Student: How does a small protein grip a patch of exposed hydrophobic side chains bordered by charged ones? That is the problem on this FHA domain-containing protein from Spirochaetota.

The target sequence is: MKDQTLILNEKRKLSSTVFLENRGILLILSKNALGKSFIIDQNEVSAGRDSEKNFISIDDSAMSNTHFVIRSEDGSSFSIEDLNSTNSTFLNNKKLSKKTDLVYGDRILAGNTIFRFFIEEKI

The starting minibinder is: MSTRLSPNIPDPDEDTVREVEVFSDDDYRVRVAAYRRDGDRRILTFQITDAETGKVVADVQIVRVRP

This is the structural model for those sequences.
């Protein structure tokens, strides 16, 4: 039988949202928001300054309104991509120029905000 | 100093509380106490300490909220 993951709630039949079995975690380690954290439980999660456009919103004037996106199909592997941000996104001190694998323990710098990425199952 | 918050005294018959350092650098050390029940994680506590002084500077609790 065909599995329609969107039948759980007709109002949640937004065709773009898929919930992940294995979740990612972002932990902020910069002083501007030390300890703030986010669960990455959807197949696509954007981050930026604009709280109406992003799943992750950070009040950081050096961050673009929509700065980067994290994607995963199943939660076993994750990727990160810069969304043409003004100040760029850095992964482990390296400027992102394309979609790049995001792995356990990776460091993300966007604006003045530093994130550490974890995969909940691997903690 | 108070010993009120001790991650190593949970009920041993329920689940093993795992305390692990997941990150450290010159500024911070991050330790996680994972609380598991029946093989599932329910609450993760991140404790962030200043690497030089050893003092706790933030406690962060990530609670799984399932709709």
């Amino acid at each position: 039988m065909k599995d329609q993951t969107l039948i759980l709630n007709e109002k949640r039949k937004l065709s773009s949202t898929v919930f992940l079995e294995n979740r990612g975690i972002l932990l902020i380690l910069s002083k501007n928001a030390l300890g703030k954290s986010f669960i990455i439980d959807q197949n696509e999660v954007s981050a930026g300054r604009d709280s109406e456009k992003n799943f992750i919103s950070i009040d950081d004037s050096a961050m673009s309104n929509t700065h980067f996106v994290i994607r995963s199909e199943d939660g076993s592997s994750f990727s990160i991509e810069d969304l043409n941000s003004t100040n760029s996104t850095f992964l482990n001190n390296k400027k992102l120029s394309k979609k790049t694998d995001l792995v356990y323990g990776d460091r993300i710098l966007a604006g003045n905000t530093i994130f550490r990425f974890f995969i909940e199952e691997k903690i | 100093m108070s010993t009120r918050l001790s991650p190593n005294i949970p009920d041993p018959d329920e689940d093993t509380v795992r305390e692990v350092e997941v990150f450290s650098d010159d500024d911070y050390r991050v330790r996680v106490a994972a609380y598991r029940r029946d093989g599932d994680r329910r609450i993760l506590t991140f404790q962030i300490t200043d690497a030089e002084t050893g003092k706790v500077v933030a406690d962060v609790q990530i609670v799984r909220v399932r709709p």

Tutor: It has to cover the greasy surface without stranding charges away from water. All the structures and binding outcomes we discuss are computed, and none is measured. Each candidate carries mutations in the binder and is compared with the baseline, the best design so far.

Student: What does asparagine in place of Asp26 do? That loop residue has no steady target contact.

Tutor: It is predicted to be harmless. The pose shifts, but Asn26 finds no partner either, so the starting design stays.

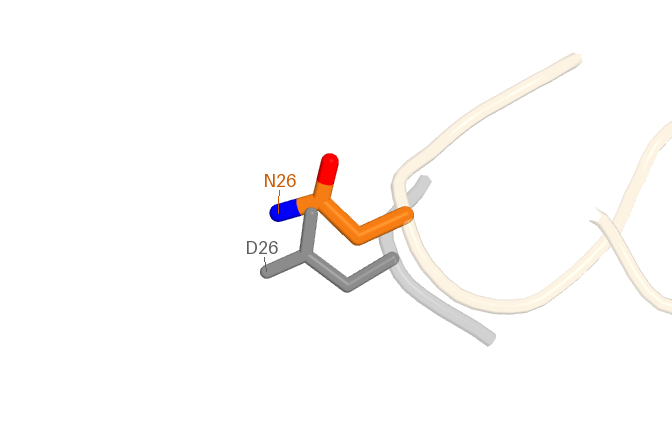
Asparagine in place of Asp26, with no target residue near enough to draw; close-ups show old side chains gray, new ones orange and target residues blue. The close-ups each come from a single predicted structure, whose polar contacts are dashed; a bond that most other predictions lack is treated as absent in the text.

Student: And arginine in place of Ser6, also in a loop and out of contact?

Tutor: It ranks about the same. Arg6 makes no lasting contact with the target.

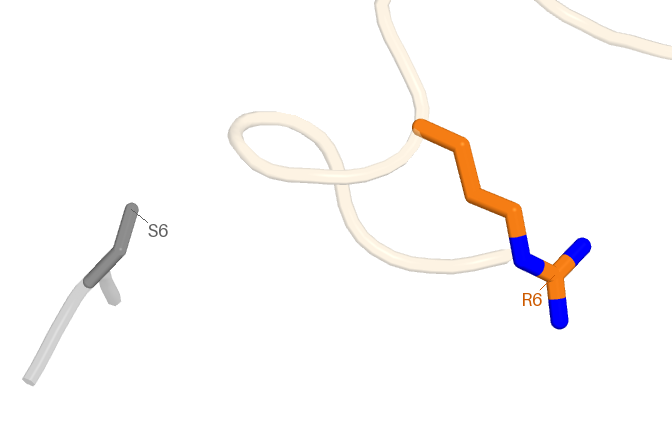
Arginine in place of Ser6, the old binder laid onto the new pose, with no target residue nearby.

Student: Val20, on the first strand, grazes the target's Ile123. What about isoleucine in its place?

Tutor: Predicted affinity holds level. Ile20 does pack against that residue, but apparently adds too little to matter.

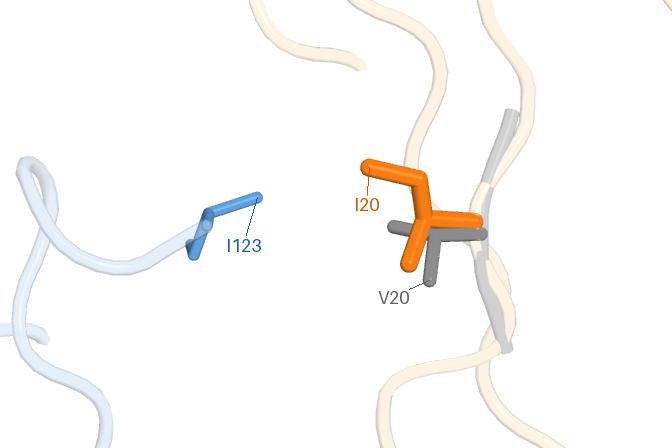
Isoleucine in place of Val20, beside the target's Ile123.

Student: Take glutamate in place of Leu44 and leucine in place of Phe46, on the third strand. Leu44 rests on the target's Glu120, and Phe46 covers its Ile25, Leu27, Phe118 and Ile123.

Tutor: That is a large predicted loss, and no reliable pose emerges. Glu44 may repel the target's Glu120, and leucine may underfill the hydrophobic patch, but we cannot separate the two.

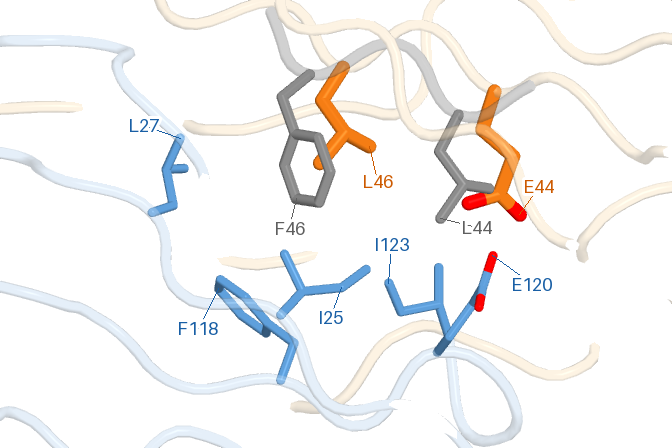
Glutamate in place of Leu44 and leucine in place of Phe46, laid onto the earlier pose by the target's Ile25, Leu27, Phe118, Glu120 and Ile123.

Student: What about isoleucine in place of both Leu44 and Val32? The latter, on the second strand, touches the target's Ile123.

Tutor: This ranks better and becomes the baseline. In a shifted pose, Ile32 meets the target's Phe118 and Ile123, Ile44 its Glu120 and Ile123, and the binder's Ala34 also reaches Ile123. The binder's Val22 and Phe23 give up the target's Phe118 and Leu29, respectively. Isoleucine suits strands, and the pair probably covers this hydrophobic corner more snugly.

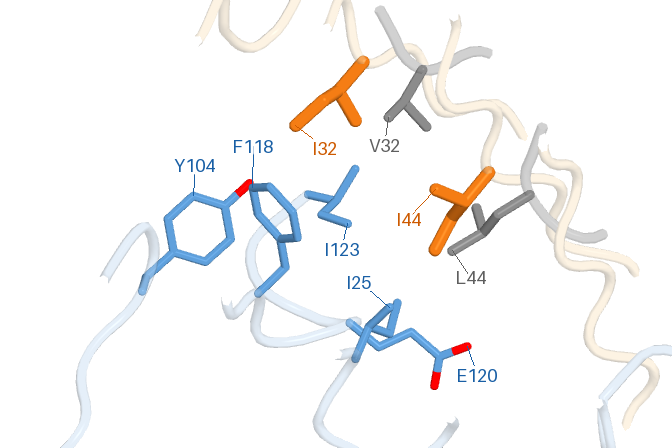
Isoleucine in place of Val32 and Leu44, with the target's Ile25, Tyr104, Phe118, Glu120 and Ile123.

Student: Now aspartate in place of Glu21, methionine in place of Ile62 and alanine in place of Val63. Glu21 hydrogen-bonds to the target's Tyr104, Ile62 contacts its Ile25 and Ile39, and Val63 has no partner.

Tutor: Predicted affinity is essentially unchanged. Asp21 and Met62 keep those contacts, suggesting that similar chemistry is enough there.

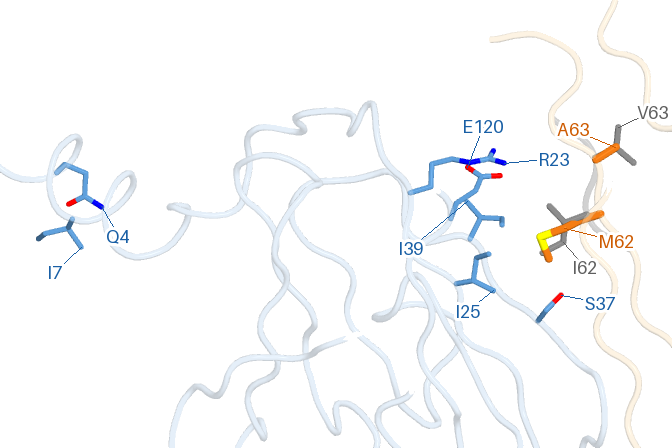
Methionine in place of Ile62 and alanine in place of Val63, with target residues including Ile25 and Ile39.

Student: How about glycine in place of Asp15, a contact-free loop residue, and leucine in place of Val57, which touches the target's Leu34 from the fourth strand?

Tutor: It is a far poorer predicted binder. Leu57 keeps that contact, but the pose moves: the binder's Ile32 loses the target's Phe118, and its Ala34 and Arg42 lose the target's Ile123, though contacts form elsewhere. Extra bulk may displace the sheet, or glycine may loosen the fold.

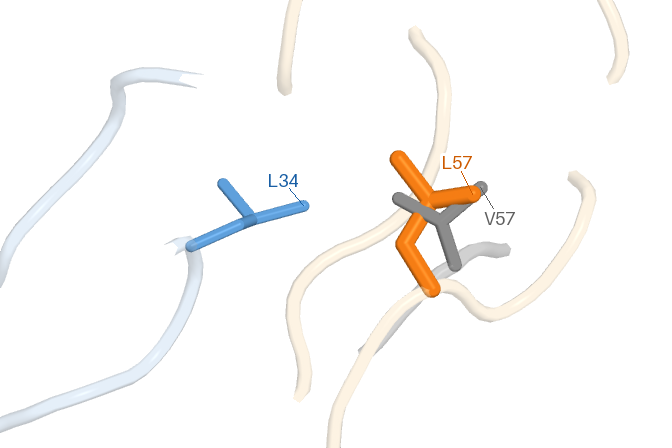
Leucine in place of Val57, beside the target's Leu34.

Student: Consider isoleucine in place of Thr16, in a loop with no contact, and threonine in place of Ile32, which lies against the target's Phe118 and Ile123.

Tutor: The pair is predicted to be harmless. Thr32 retains the target's Phe118, while the binder's Phe46 picks up Ile123, perhaps compensating.

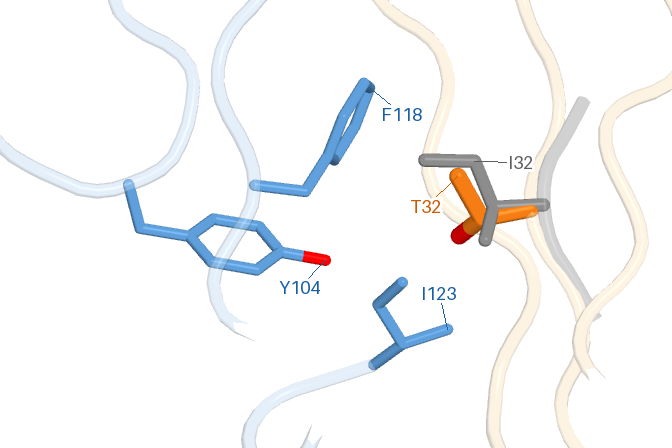
Threonine in place of Ile32, with the target's Tyr104, Phe118 and Ile123.

Student: What of histidine in place of Phe46, glycine in place of Val60 and glutamine in place of Arg66? Phe46 covers the target's Ile25, Leu27 and Phe118, Val60 sits on its Gly35, and Arg66 forms a salt bridge with its Glu21.

Tutor: That ranks far worse. In a shifted pose, His46 keeps the target's Leu27 and hydrogen-bonds to its Gly35 backbone, but abandons Ile25 and Phe118. Gly60 and Gln66 have no steady contacts. Lost hydrophobic cover is a plausible cause, though no single mutation can be blamed.

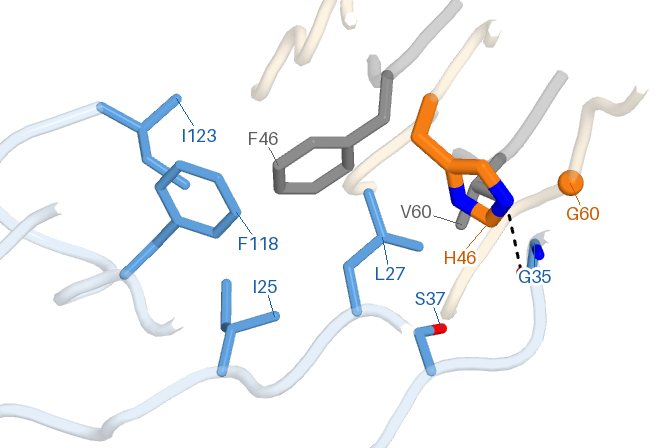
Histidine in place of Phe46 and glycine in place of Val60, with target residues including Ile25, Leu27, Gly35 and Phe118.

Student: Suppose we have lysine in place of Phe46, with proline in place of both Val60 and Arg64? Arg64 pairs with the target's Glu21 and Glu120, close to its Arg23.

Tutor: Predicted affinity falls sharply, leaving no trustworthy pose. Lysine would put a charge on the greasy patch, and prolines lack the backbone hydrogen that strand pairing uses. Either could be responsible.

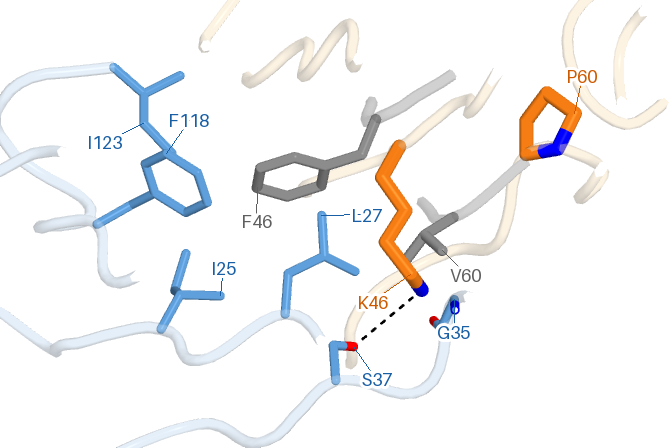
Lysine in place of Phe46 and proline in place of Val60, with target residues including Ile25, Leu27, Gly35 and Phe118.

Student: And histidine in place of Arg18, now without steady contact, plus threonine in place of Val30, which packs against the target's Leu27 and Leu29?

Tutor: There is no clear predicted gain or loss. Thr30 only brushes those leucines, so close packing here seems dispensable.

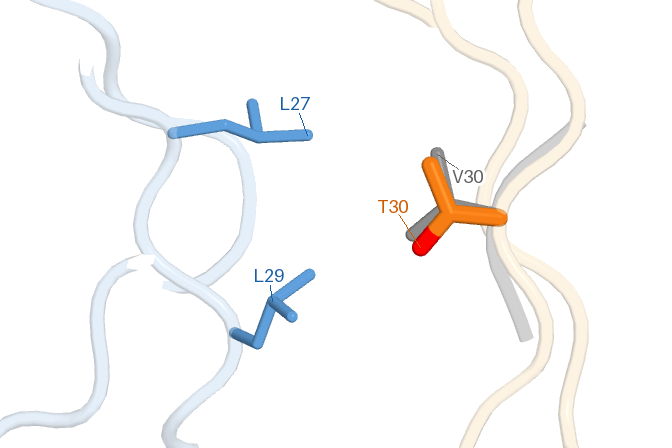
Threonine in place of Val30, near the target's Leu27 and Leu29.

Student: What happens with arginine in place of Ser6 and proline in place of Gly39? Both are loop positions without target contact.

Tutor: This is a better predicted binder, and both mutations carry forward. Neither new residue touches the target. The binder's Phe23 regains the target's Leu29 while other packing lapses, which hardly explains the result. Proline may stiffen its loop, but it is never tested alone.

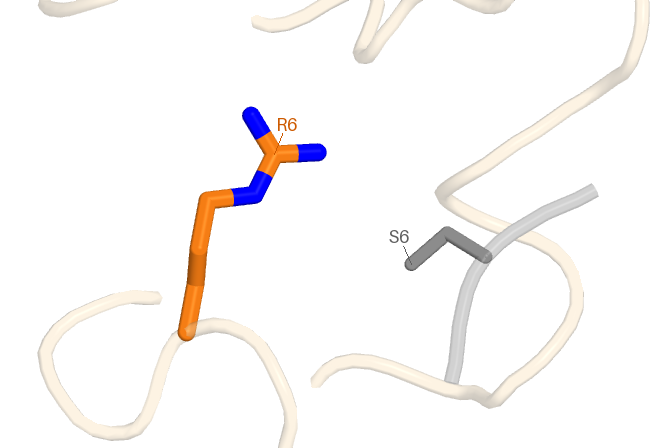
Arginine in place of Ser6, the old binder laid onto the new pose, with no target residue in range.

Student: Next, leucine in place of Phe23, phenylalanine in place of Tyr28 and glutamine in place of Arg36. Phe23 touches the target's Leu29, Arg116 and Phe118, Tyr28 its Leu29 and Leu34, and Arg36 hydrogen-bonds to its Ile123 backbone.

Tutor: It ranks level with the baseline. Leu23 loses the target's Leu29 and Gln36 loses the hydrogen bond, while Phe28 adds the target's Lys31. The changes may offset one another.

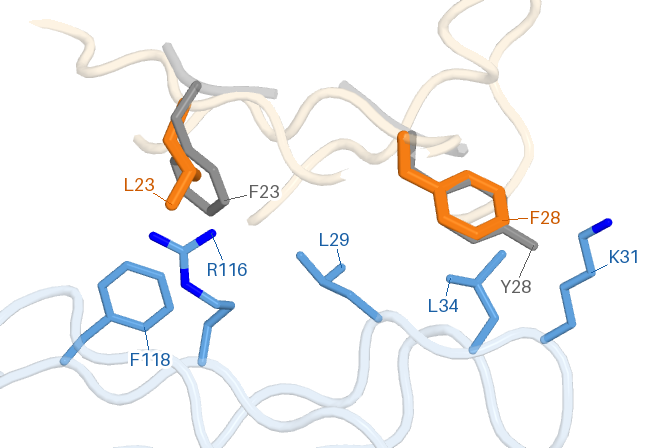
Leucine in place of Phe23 and phenylalanine in place of Tyr28, with the target's Leu29, Lys31, Leu34, Arg116 and Phe118.

Student: How about glutamate in place of both Val22 and Ser24, with asparagine in place of Asp26? Only Ser24 even skims the target, at Arg116.

Tutor: Predicted affinity rises, giving a new baseline. Asn26 hydrogen-bonds to the target's Leu29 backbone and packs against its Ile114, and the binder's Asp25 reaches the target's Arg107. The glutamates make no steady contact, but their charge may suit the target's nearby arginines. Asn26 alone made no difference on the starting design, so context probably matters.

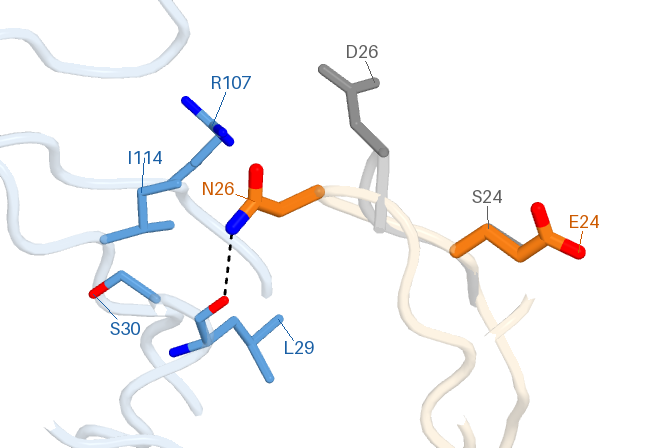
Asparagine in place of Asp26 and glutamate in place of Ser24, with the target's Leu29, Ser30, Arg107 and Ile114.

Student: Val20 now packs against the target's Ile123. What does isoleucine in its place do here?

Tutor: It ranks about the same, although Ile20 loses that contact and the binder's Arg18 loses a hydrogen bond to the same residue's backbone. Neither seems essential.

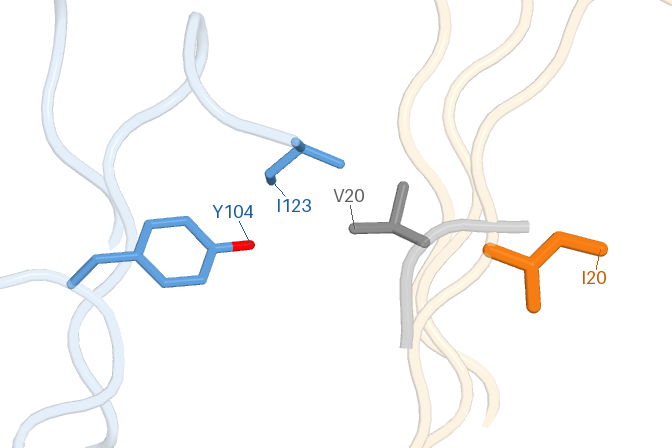
Isoleucine in place of Val20, with the target's Tyr104 and Ile123.

Student: And isoleucine in place of Val20 together with arginine in place of Leu5, a loop residue with no contact?

Tutor: Predicted affinity again stays put. The same contacts disappear, and Arg5 forms none, so the baseline stands.

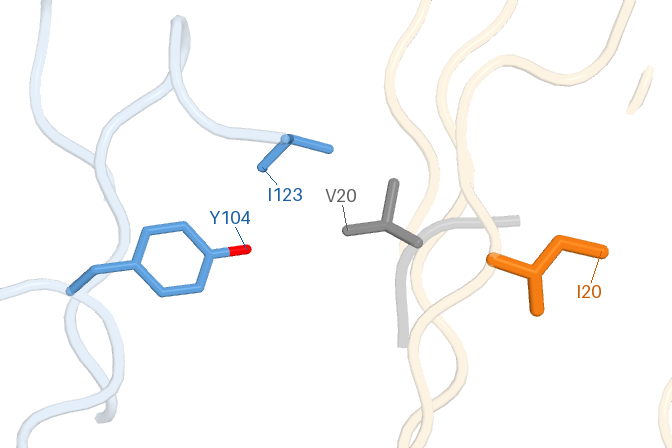
Isoleucine in place of Val20 in this paired candidate, near the target's Tyr104 and Ile123.

Student: What about threonine in place of Arg41, on the third strand, with no steady target contact?

Tutor: That is predicted to be helpful, and it is kept. The contacts don't explain it: Thr41 gains none, the binder's Arg18 and Ala34 lose the target's Ile123, and its Arg64 loses a salt bridge to the target's Glu21. Threonine's preference for strands might steady the fold.

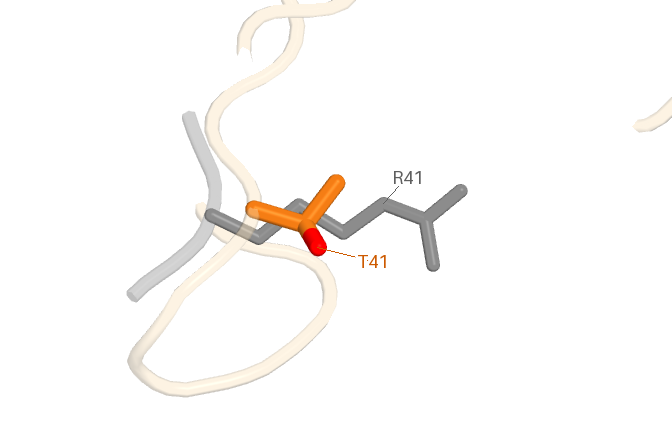
Threonine in place of Arg41, with no target residue close enough to draw.

Student: Take methionine in place of Phe46 and phenylalanine in place of Arg66. Phe46 still covers the target's Ile25, Leu27 and Phe118, and Arg66 pairs with its Glu21.

Tutor: The candidate ranks about the same and is not adopted. Met46 keeps those hydrophobic partners, suggesting that a long, flexible nonpolar chain can stand in for the ring. Phe66 forfeits the salt bridge at no evident cost.

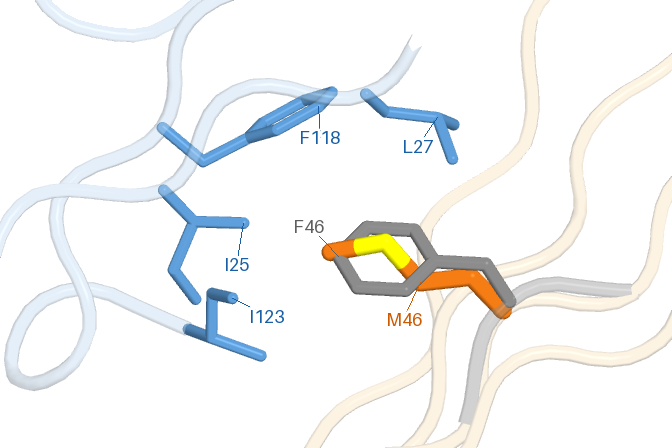
Methionine in place of Phe46, against the target's Ile25, Leu27, Phe118 and Ile123.

Student: Which design is best overall?

Tutor: The one with Arg6, Glu22, Glu24, Asn26, Ile32, Pro39, Thr41 and Ile44. It ranks far better than the start, and its modelled interface is confident.

Its sequence is: MSTRLRPNIPDPDEDTVREVEEFEDNDYRVRIAAYRRDPDTRIITFQITDAETGKVVADVQIVRVRP

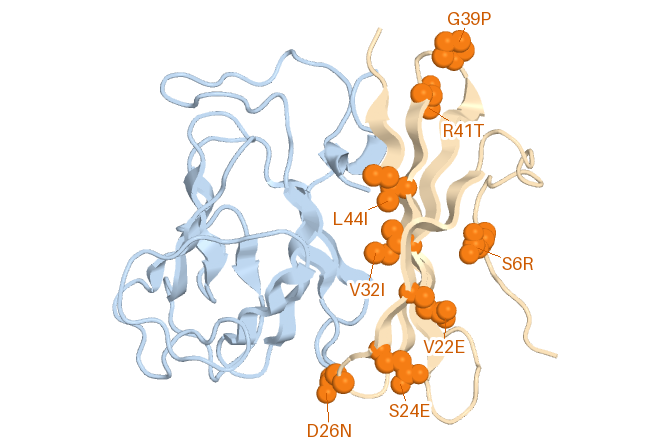
The final complex, target pale blue and binder pale orange, with side chains that differ from the start as orange spheres.

Student: So what does this target want from a binder?

Tutor: The predictions favor a sheet with a hydrophobic face. Binder position 46 takes phenylalanine or methionine over the target's Ile25, Leu27 and Phe118. Isoleucines at 32 and 44 cover its Phe118 and Ile123, though threonine is tolerated at 32. The binder's Phe23, Tyr28, Ile48 and Val57 cover the area around the target's Leu29 and Leu34, while its Val60 meets the target's Gly35 and its Ile62 the target's Ile25 and Ile39.

At the rim, the favored design has complementary polar groups: binder Asp25 with target Arg107 and Arg116, binder Asn26 with the target's Leu29 backbone, binder Glu21 with target Tyr104, and binder Arg64 with target Glu120. Residues outside the interface can matter too, perhaps by steadying the fold.

The predictions argue against leucine, histidine or lysine at 46, glutamate at 44, glycine or proline in the fourth strand, and leucine at 57 with glycine at 15. Each appears only alongside other mutations, so those warnings apply most firmly to the combinations.